# Nanobody mutations at the helix and edge strand of an acylphosphatase-like domain

The nanobody covered a helix and a neighbouring strand of its target, an acylphosphatase-like domain-containing protein from Hyphomicrobiales. The helix offered a largely nonpolar face, and the strand an exposed backbone edge lined with acidic side chains. All structures and binding effects here were computed, not measured.

Target sequence: MHNHYSTDVEGGAPVRRRYAISGRLEVASYLEFVAERARWLDIRGWVSADGSAVTLVAAGPEALVGALEMACTLGPLEALVETIEAVDEAGPVGNGFEVRGGVSR

Starting nanobody: ELQLVESGGGLVQAGGSLTVSCAASGRTSNIHYMGWSRQAPGKERELVAGISDSGFTLYADSVKGRFTISRDNAKNTLYLQMNSLKPEDTAMYYCAALRLDYRSPSSYKATAYWGQGTQVTVSG

Modelled complex:
Amino acid sequence: MHNHYSTDVEGGAPVRRRYAISGRLEVASYLEFVAERARWLDIRGWVSADGSAVTLVAAGPEALVGALEMACTLGPLEALVETIEAVDEAGPVGNGFEVRGGVSR
Amino acid sequence: ELQLVESGGGLVQAGGSLTVSCAASGRTSNIHYMGWSRQAPGKERELVAGISDSGFTLYADSVKGRFTISRDNAKNTLYLQMNSLKPEDTAMYYCAALRLDYRSPSSYKATAYWGQGTQVTVSG
Repeated sequence: MHNHYSTDVEGGAPVRRRYAISGRLEVASYLEFVAERARWLDIRGWVSADGSAVTLVAAGPEALVGALEMACTLGPLEALVETIEAVDEAGPVGNGFEVRGGVSR
Repeated sequence: ELQLVESGGGLVQAGGSLTVSCAASGRTSNIHYMGWSRQAPGKERELVAGISDSGFTLYADSVKGRFTISRDNAKNTLYLQMNSLKPEDTAMYYCAALRLDYRSPSSYKATAYWGQGTQVTVSG
């Protein structure tokens, strides 16, 4: 799959970051948007929702994880992201990127 | 509170150039990310470009090579230089900013702010 975004800087050291994203979100379409962008950036992890609260775990080069954060903040048209809480974590992530609790398998 | 005001939009001929600006005022500390989105009539809003406080940039493929995002941290101003403009670039251009409040060295809360937009119209 080709990237739909391009960056001008090196990717950086690996990070694993957990995000809690809130706002006026169309949750199903927002999860799909996040997963699409993560796959375009070759980021591993997952995204899920509990009601209107979205959790994203992203692992990859720091610059690309930052690019995903920017894309998620600026968001799809139906979403208005109001706040993001972020924390760096240790530990494994699986291969690829998945939507948890959705129809995707 | 943090306020974002876009300016510099206008009418330009296809092939021309235009710079739009976004001035941040109020609570301007810790603005780590700024960016531009655009919305054309009848279309969904799309991300155009973003820039971090360290200078990391991201561009939509549709504008890569034609548009340049930059940021003057001393003036708290975001710029988008648009070259080789096409009628398809016609849209309302919105500035966005993400302000961080650190809770610890490894965790933060970020709040998103949006401007009201500036219209860019490309004719011809």

Numbering is sequential along each chain and follows no antibody scheme. Residues belong to the nanobody unless marked as the target's. Each step mutated the working design, the best variant so far.

## CDR2 and the CDR3 strand

Step 1 was I51L+T57I+Y108P. Ile51 had no steady contact, Thr57 hydrogen-bonded to target Asp8, and Tyr108 bonded to target Glu69 while pairing backbones with target Ala86. The predicted effect was to reduce binding greatly. No reliable pose emerged. Proline lacks the amide hydrogen used in strand pairing, a plausible cause that was not tested alone.

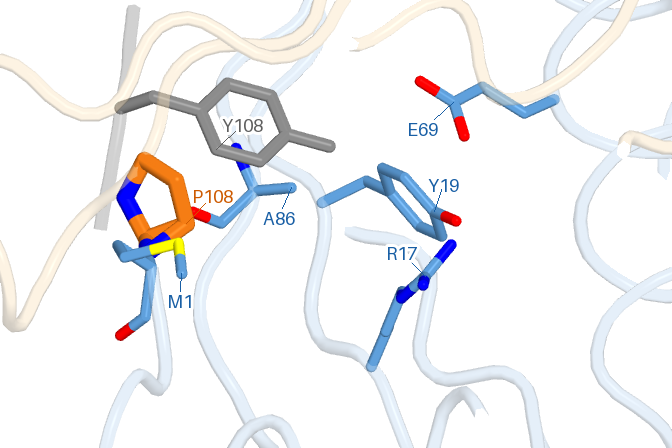
Y108P near target Arg17, Glu69 and Ala86, with the old side chain gray, the new one orange and target residues blue. The close-ups each come from a single predicted structure, whose polar contacts are dashed; the text follows the consensus of the predictions, so the two can differ.

Step 2, T57H, replaced the threonine bonded to target Asp8. The prediction was that it strengthened binding, and it was kept. His57 bonded to that aspartate through both backbone and side chain, probably securing the target's N-terminal loop. Ser37 also gained a bond to the backbone of target Leu74.

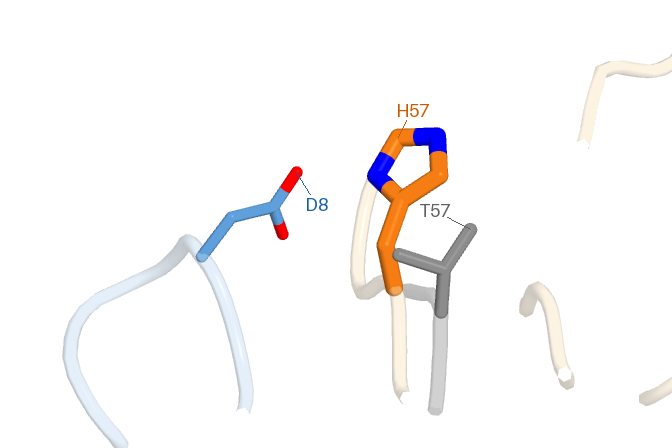
T57H beside target Asp8.

Step 3 was H32N+F56M+A112L. His32 had no steady contact, Phe56 lay against target Thr7, Ala63 and Ala67, and Ala112 grazed target Thr73, Val81 and Glu82. Modelled binding deteriorated. Asn32 stayed free, Met56 made similar contacts, and Leu112 met target Thr73 and Leu74. Losing the rigid aromatic ring may have outweighed that added packing.

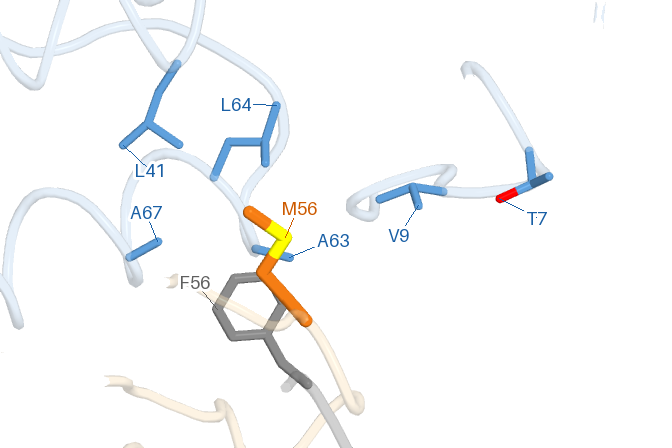
F56M among target Thr7, Val9, Ala63 and Ala67.

Step 4 was I51T+L58Q+S106G. Ile51 brushed target Met70, Leu58 rested on target Tyr5 and Ala67, and Ser106 paired backbones with target Asp88. Predicted binding afterwards was weaker. Thr51 and Gly106 preserved the old contacts, but Gln58 only skimmed the surface, suggesting that a polar amide suited this nonpolar patch poorly.

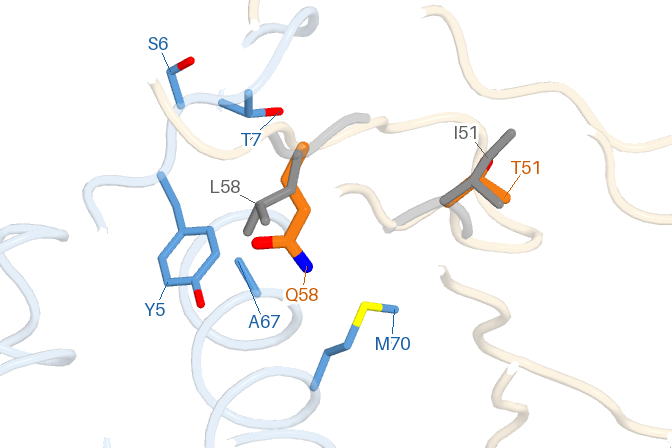
L58Q+I51T near target Tyr5, Ala67 and Met70.

Step 5, I51V+L58Y+Y108I, changed the same Ile51 and Leu58 along with Tyr108, which lay against target Arg17, Glu69 and Ala86. The computed effect was a large loss of binding. Without a dependable pose, the loss of the Tyr108 ring and crowding at position 58 both remained possible causes.

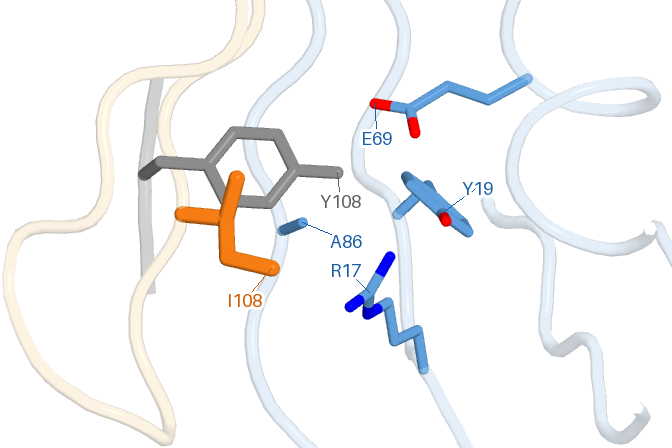
Y108I near target Arg17, Tyr19, Glu69 and Ala86.

## The helix around target Glu69 and Met70

Step 6, L100R, replaced a CDR3 leucine with no steady contact. The expectation from the model was that binding stayed about the same, so the working design stood. Arg100 formed a salt bridge with target Glu69 but approached target Arg17, where repulsion may have cancelled the gain.

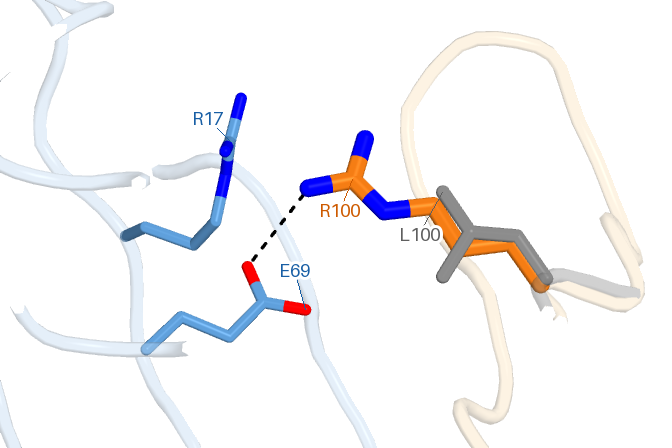
L100R with target Arg17 and Glu69.

Step 7 was G50E+S107D+A112T. Gly50 lightly touched target Met70, Ser107 lay on target Val87, and Ala112 grazed target Thr73, Val81 and Glu82. Predicted binding deteriorated sharply. The complex could not be placed with confidence. Two added carboxylates may have suited the acidic target badly, especially where glycine had left little room.

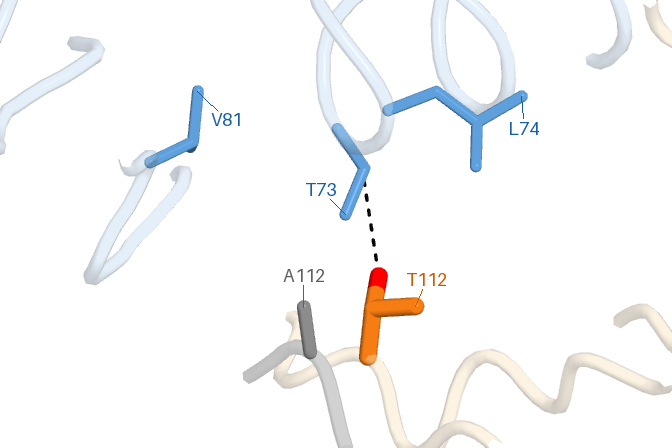
A112T near target Thr73, Leu74 and Val81.

Step 8, S52N, changed a CDR2 serine without a steady partner. Computed binding was about the same, and the mutation was dropped. Asn52 just reached target Ala63, while nearby gains and losses of packing apparently balanced.

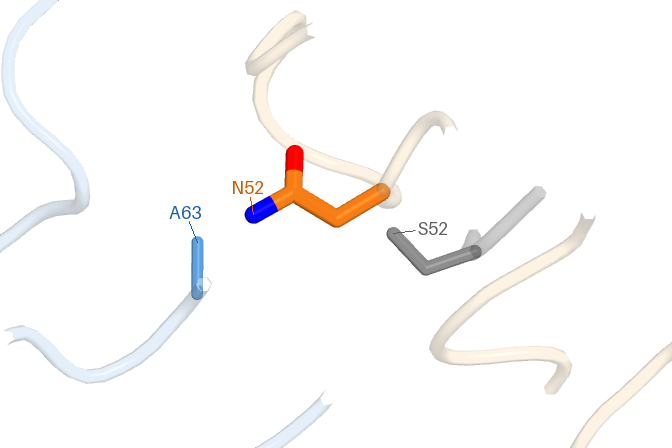
S52N beside target Ala63.

Step 9 was Y33I+H57T+L100R. Tyr33 in CDR1 covered target Gly66, Glu69 and Met70, His57 held target Asp8, and Leu100 was free. The predicted effect was to improve binding, and all three were carried forward. Ile33 retained only target Met70, Thr57 lost the aspartate bonds, and Arg100 bridged to target Glu69. Since L100R alone had been neutral and histidine had beaten threonine, the smaller residue 33 was the likeliest contributor, though the contacts did not show why.

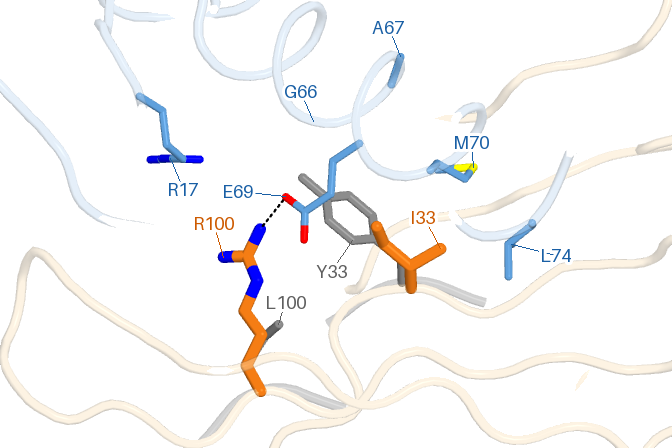
Y33I+L100R with target Arg17, Gly66, Glu69 and Met70.

Step 10, R100H, replaced the arginine that bridged to target Glu69 near target Arg17. The prediction was that it weakened binding. His100 kept a hydrogen bond to the glutamate, but histidine is mostly uncharged. Charge therefore seemed useful in this background, although leucine had matched arginine earlier.

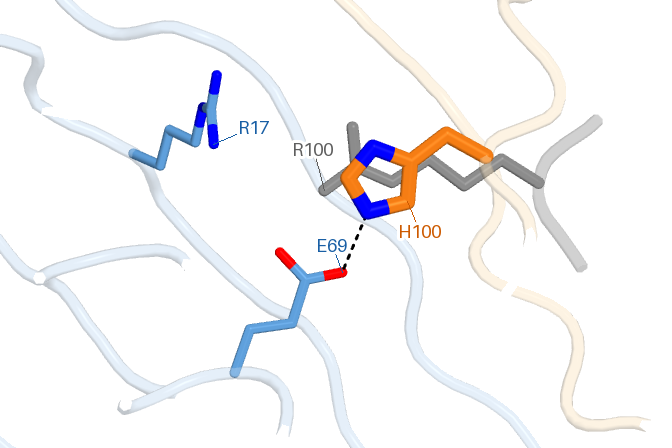
R100H with target Arg17 and Glu69.

## Across the helix and the edge strand

Step 11 was I33S+S52D+A112L. Ile33 rested on target Met70, Ser52 brushed it, and Ala112 still grazed target Thr73, Val81 and Glu82. Modelled binding improved greatly, and this became the working design. The nanobody shifted, with Ser33 and Asp52 against target Met70, Leu112 pairing backbones with target Glu82, and His32 bonding to the backbone of target Gly66. Short side chains facing the helix may have allowed a seating that extended the strand pairing. No single mutation could be credited, and A112L had not made that bond in step 3.

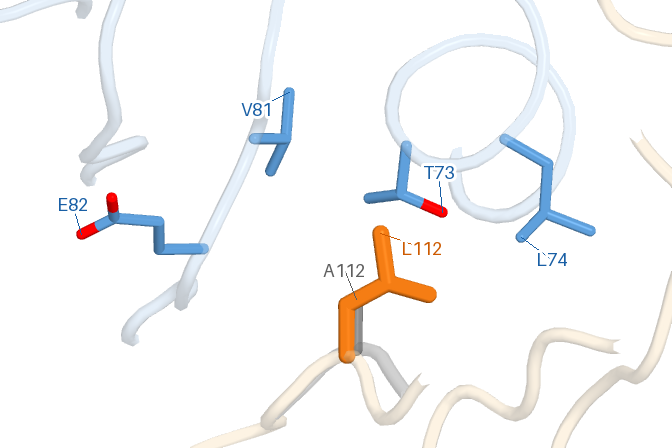
A112L near target Thr73, Leu74, Val81 and Glu82.

Step 12, L98A, shortened a CDR3 leucine lying on target Glu69 and Thr73. Predicted binding was essentially unchanged, and Leu98 stayed. Ala98 scarcely reached the threonine, so this packing was perhaps dispensable, or offset by new contacts from Phe56 and Asp61.

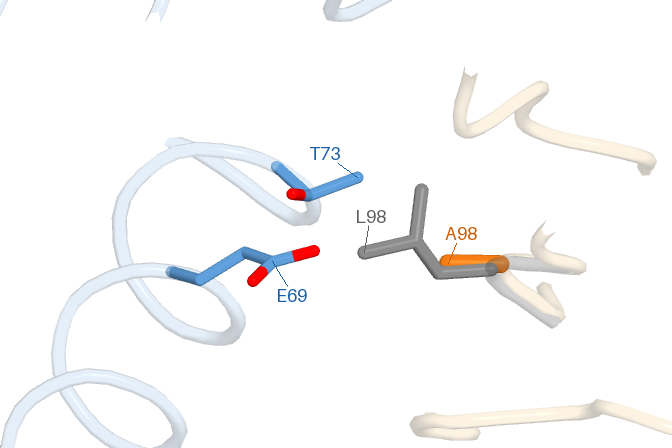
L98A beside target Glu69 and Thr73.

Step 13 was S33L+S54H+Y108W. Ser33 touched target Met70, Ser54 skimmed target Val9 and Ala63, and Tyr108 bonded to target Glu69 and Ala86. The computed effect was to reduce binding severely. In a shifted pose, Leu33 met target Glu69 and Met70, His54 had no steady partner, Trp108 lost the glutamate bond, and His32 left target Gly66. Bulk at position 33 or the missing tyrosine hydroxyl could have been responsible.

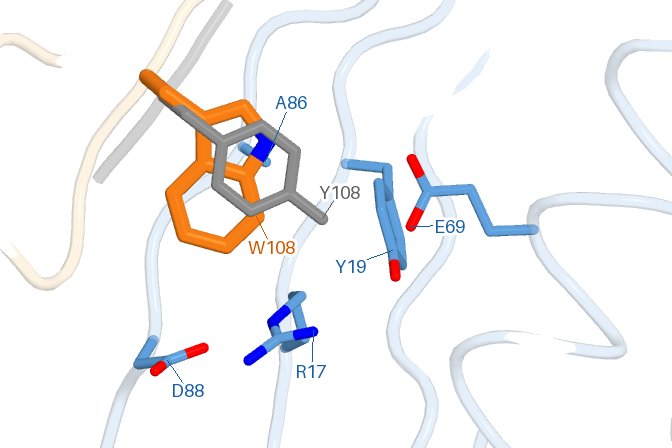
Y108W among target Arg17, Glu69, Ala86 and Asp88.

Step 14 was R100N+S106F+Y108R. Arg100 and Tyr108 both engaged target Glu69, and Ser106 paired with target Asp88. The prediction was that binding weakened greatly. Asn100 lost contact, while Phe106 and Arg108 kept their backbone bonds. Arg108 bridged to target Glu69 but sat near target Arg17, probably a poor exchange for a neutral ring that could pack against both.

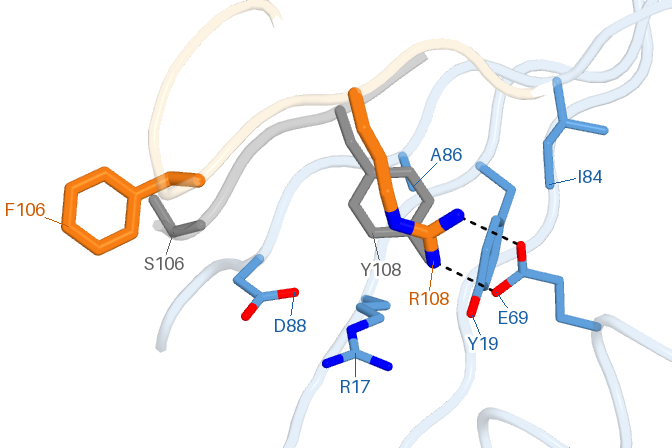
Y108R+S106F with target Arg17, Glu69, Ala86 and Asp88.

Step 15, D52F, replaced the aspartate lying against target Met70. Modelled binding deteriorated steeply. Phe52 settled on target Gly66 and Ala67 as the pose moved, parting His32 from target Gly66 and Ser33 from target Met70. Serine, asparagine and aspartate had all been accommodated here, so the ring was probably too large.

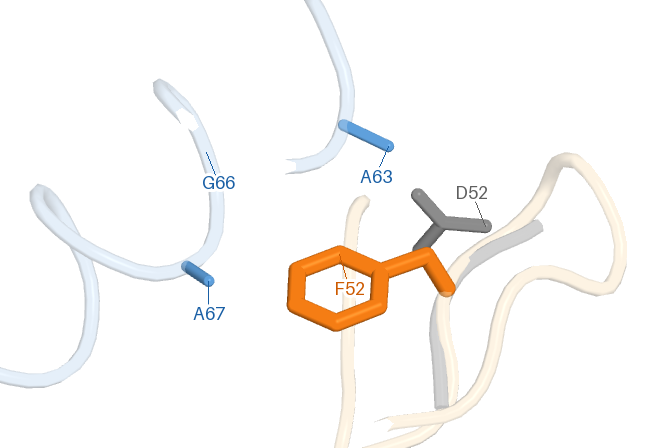
D52F near target Ala63, Gly66 and Ala67, with the old binder laid onto the new pose.

Step 16 was Y108T+A110S+T111S. Tyr108 lay against target Arg17, Glu69 and Ala86, Ala110 paired with and rested on target Ile84, and Thr111 touched target Thr83. Predicted binding afterwards was far weaker. The pose shifted, and Thr108 and Ser110 kept their backbone bonds, but packing faded at all three positions. Strand pairing alone was apparently insufficient.

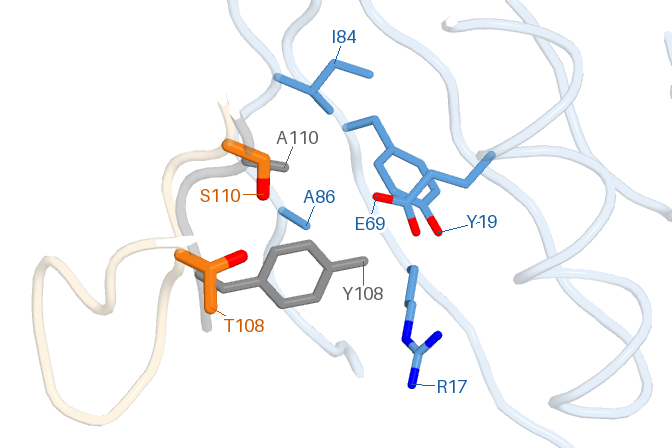
Y108T+A110S with target Arg17, Glu69, Ile84 and Ala86.

## The whole interface

The best design came from step 11 and differed from the start by Y33S+S52D+L100R+A112L. It was predicted to bind far better than the start, with a confidently modelled interface.

Final nanobody: ELQLVESGGGLVQAGGSLTVSCAASGRTSNIHSMGWSRQAPGKERELVAGIDDSGFTLYADSVKGRFTISRDNAKNTLYLQMNSLKPEDTAMYYCAALRRDYRSPSSYKATLYWGQGTQVTVSG

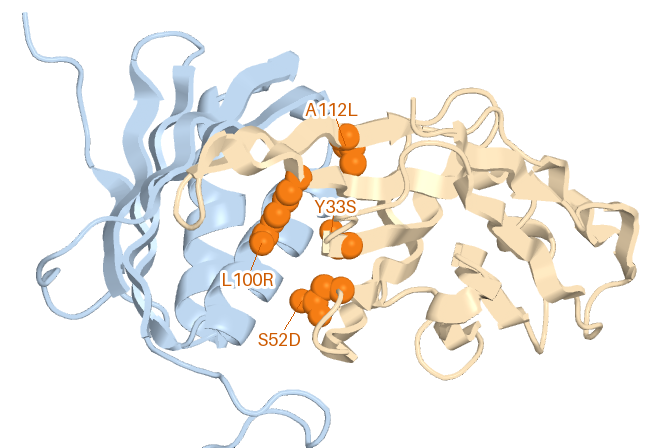
The final complex, with the target pale blue, the nanobody pale orange and side chains that differ from the start as orange spheres.

The predictions favored a CDR3 running along the target's edge strand, with Ser106, Tyr108, Ala110 and Leu112 pairing backbones with target Asp88, Ala86, Ile84 and Glu82. Tyrosine at 108 supplied both ring packing and a hydrogen bond to target Glu69. Every variant replacing it fared far worse, although each carried other mutations. Arg100 and Arg103 complemented target Glu69 and Glu85, with the benefit of Arg100 apparently depending on context.

On the helix, the predictions favored short side chains at 33 and 52 around target Met70, hydrophobic Phe56 and Leu58 alongside, and His32 within reach of target Gly66. They argued against a bulky ring at 52 and histidine at 100 and, less certainly, against large residues at 33, a polar residue at 58 and added acids at 50 and 107.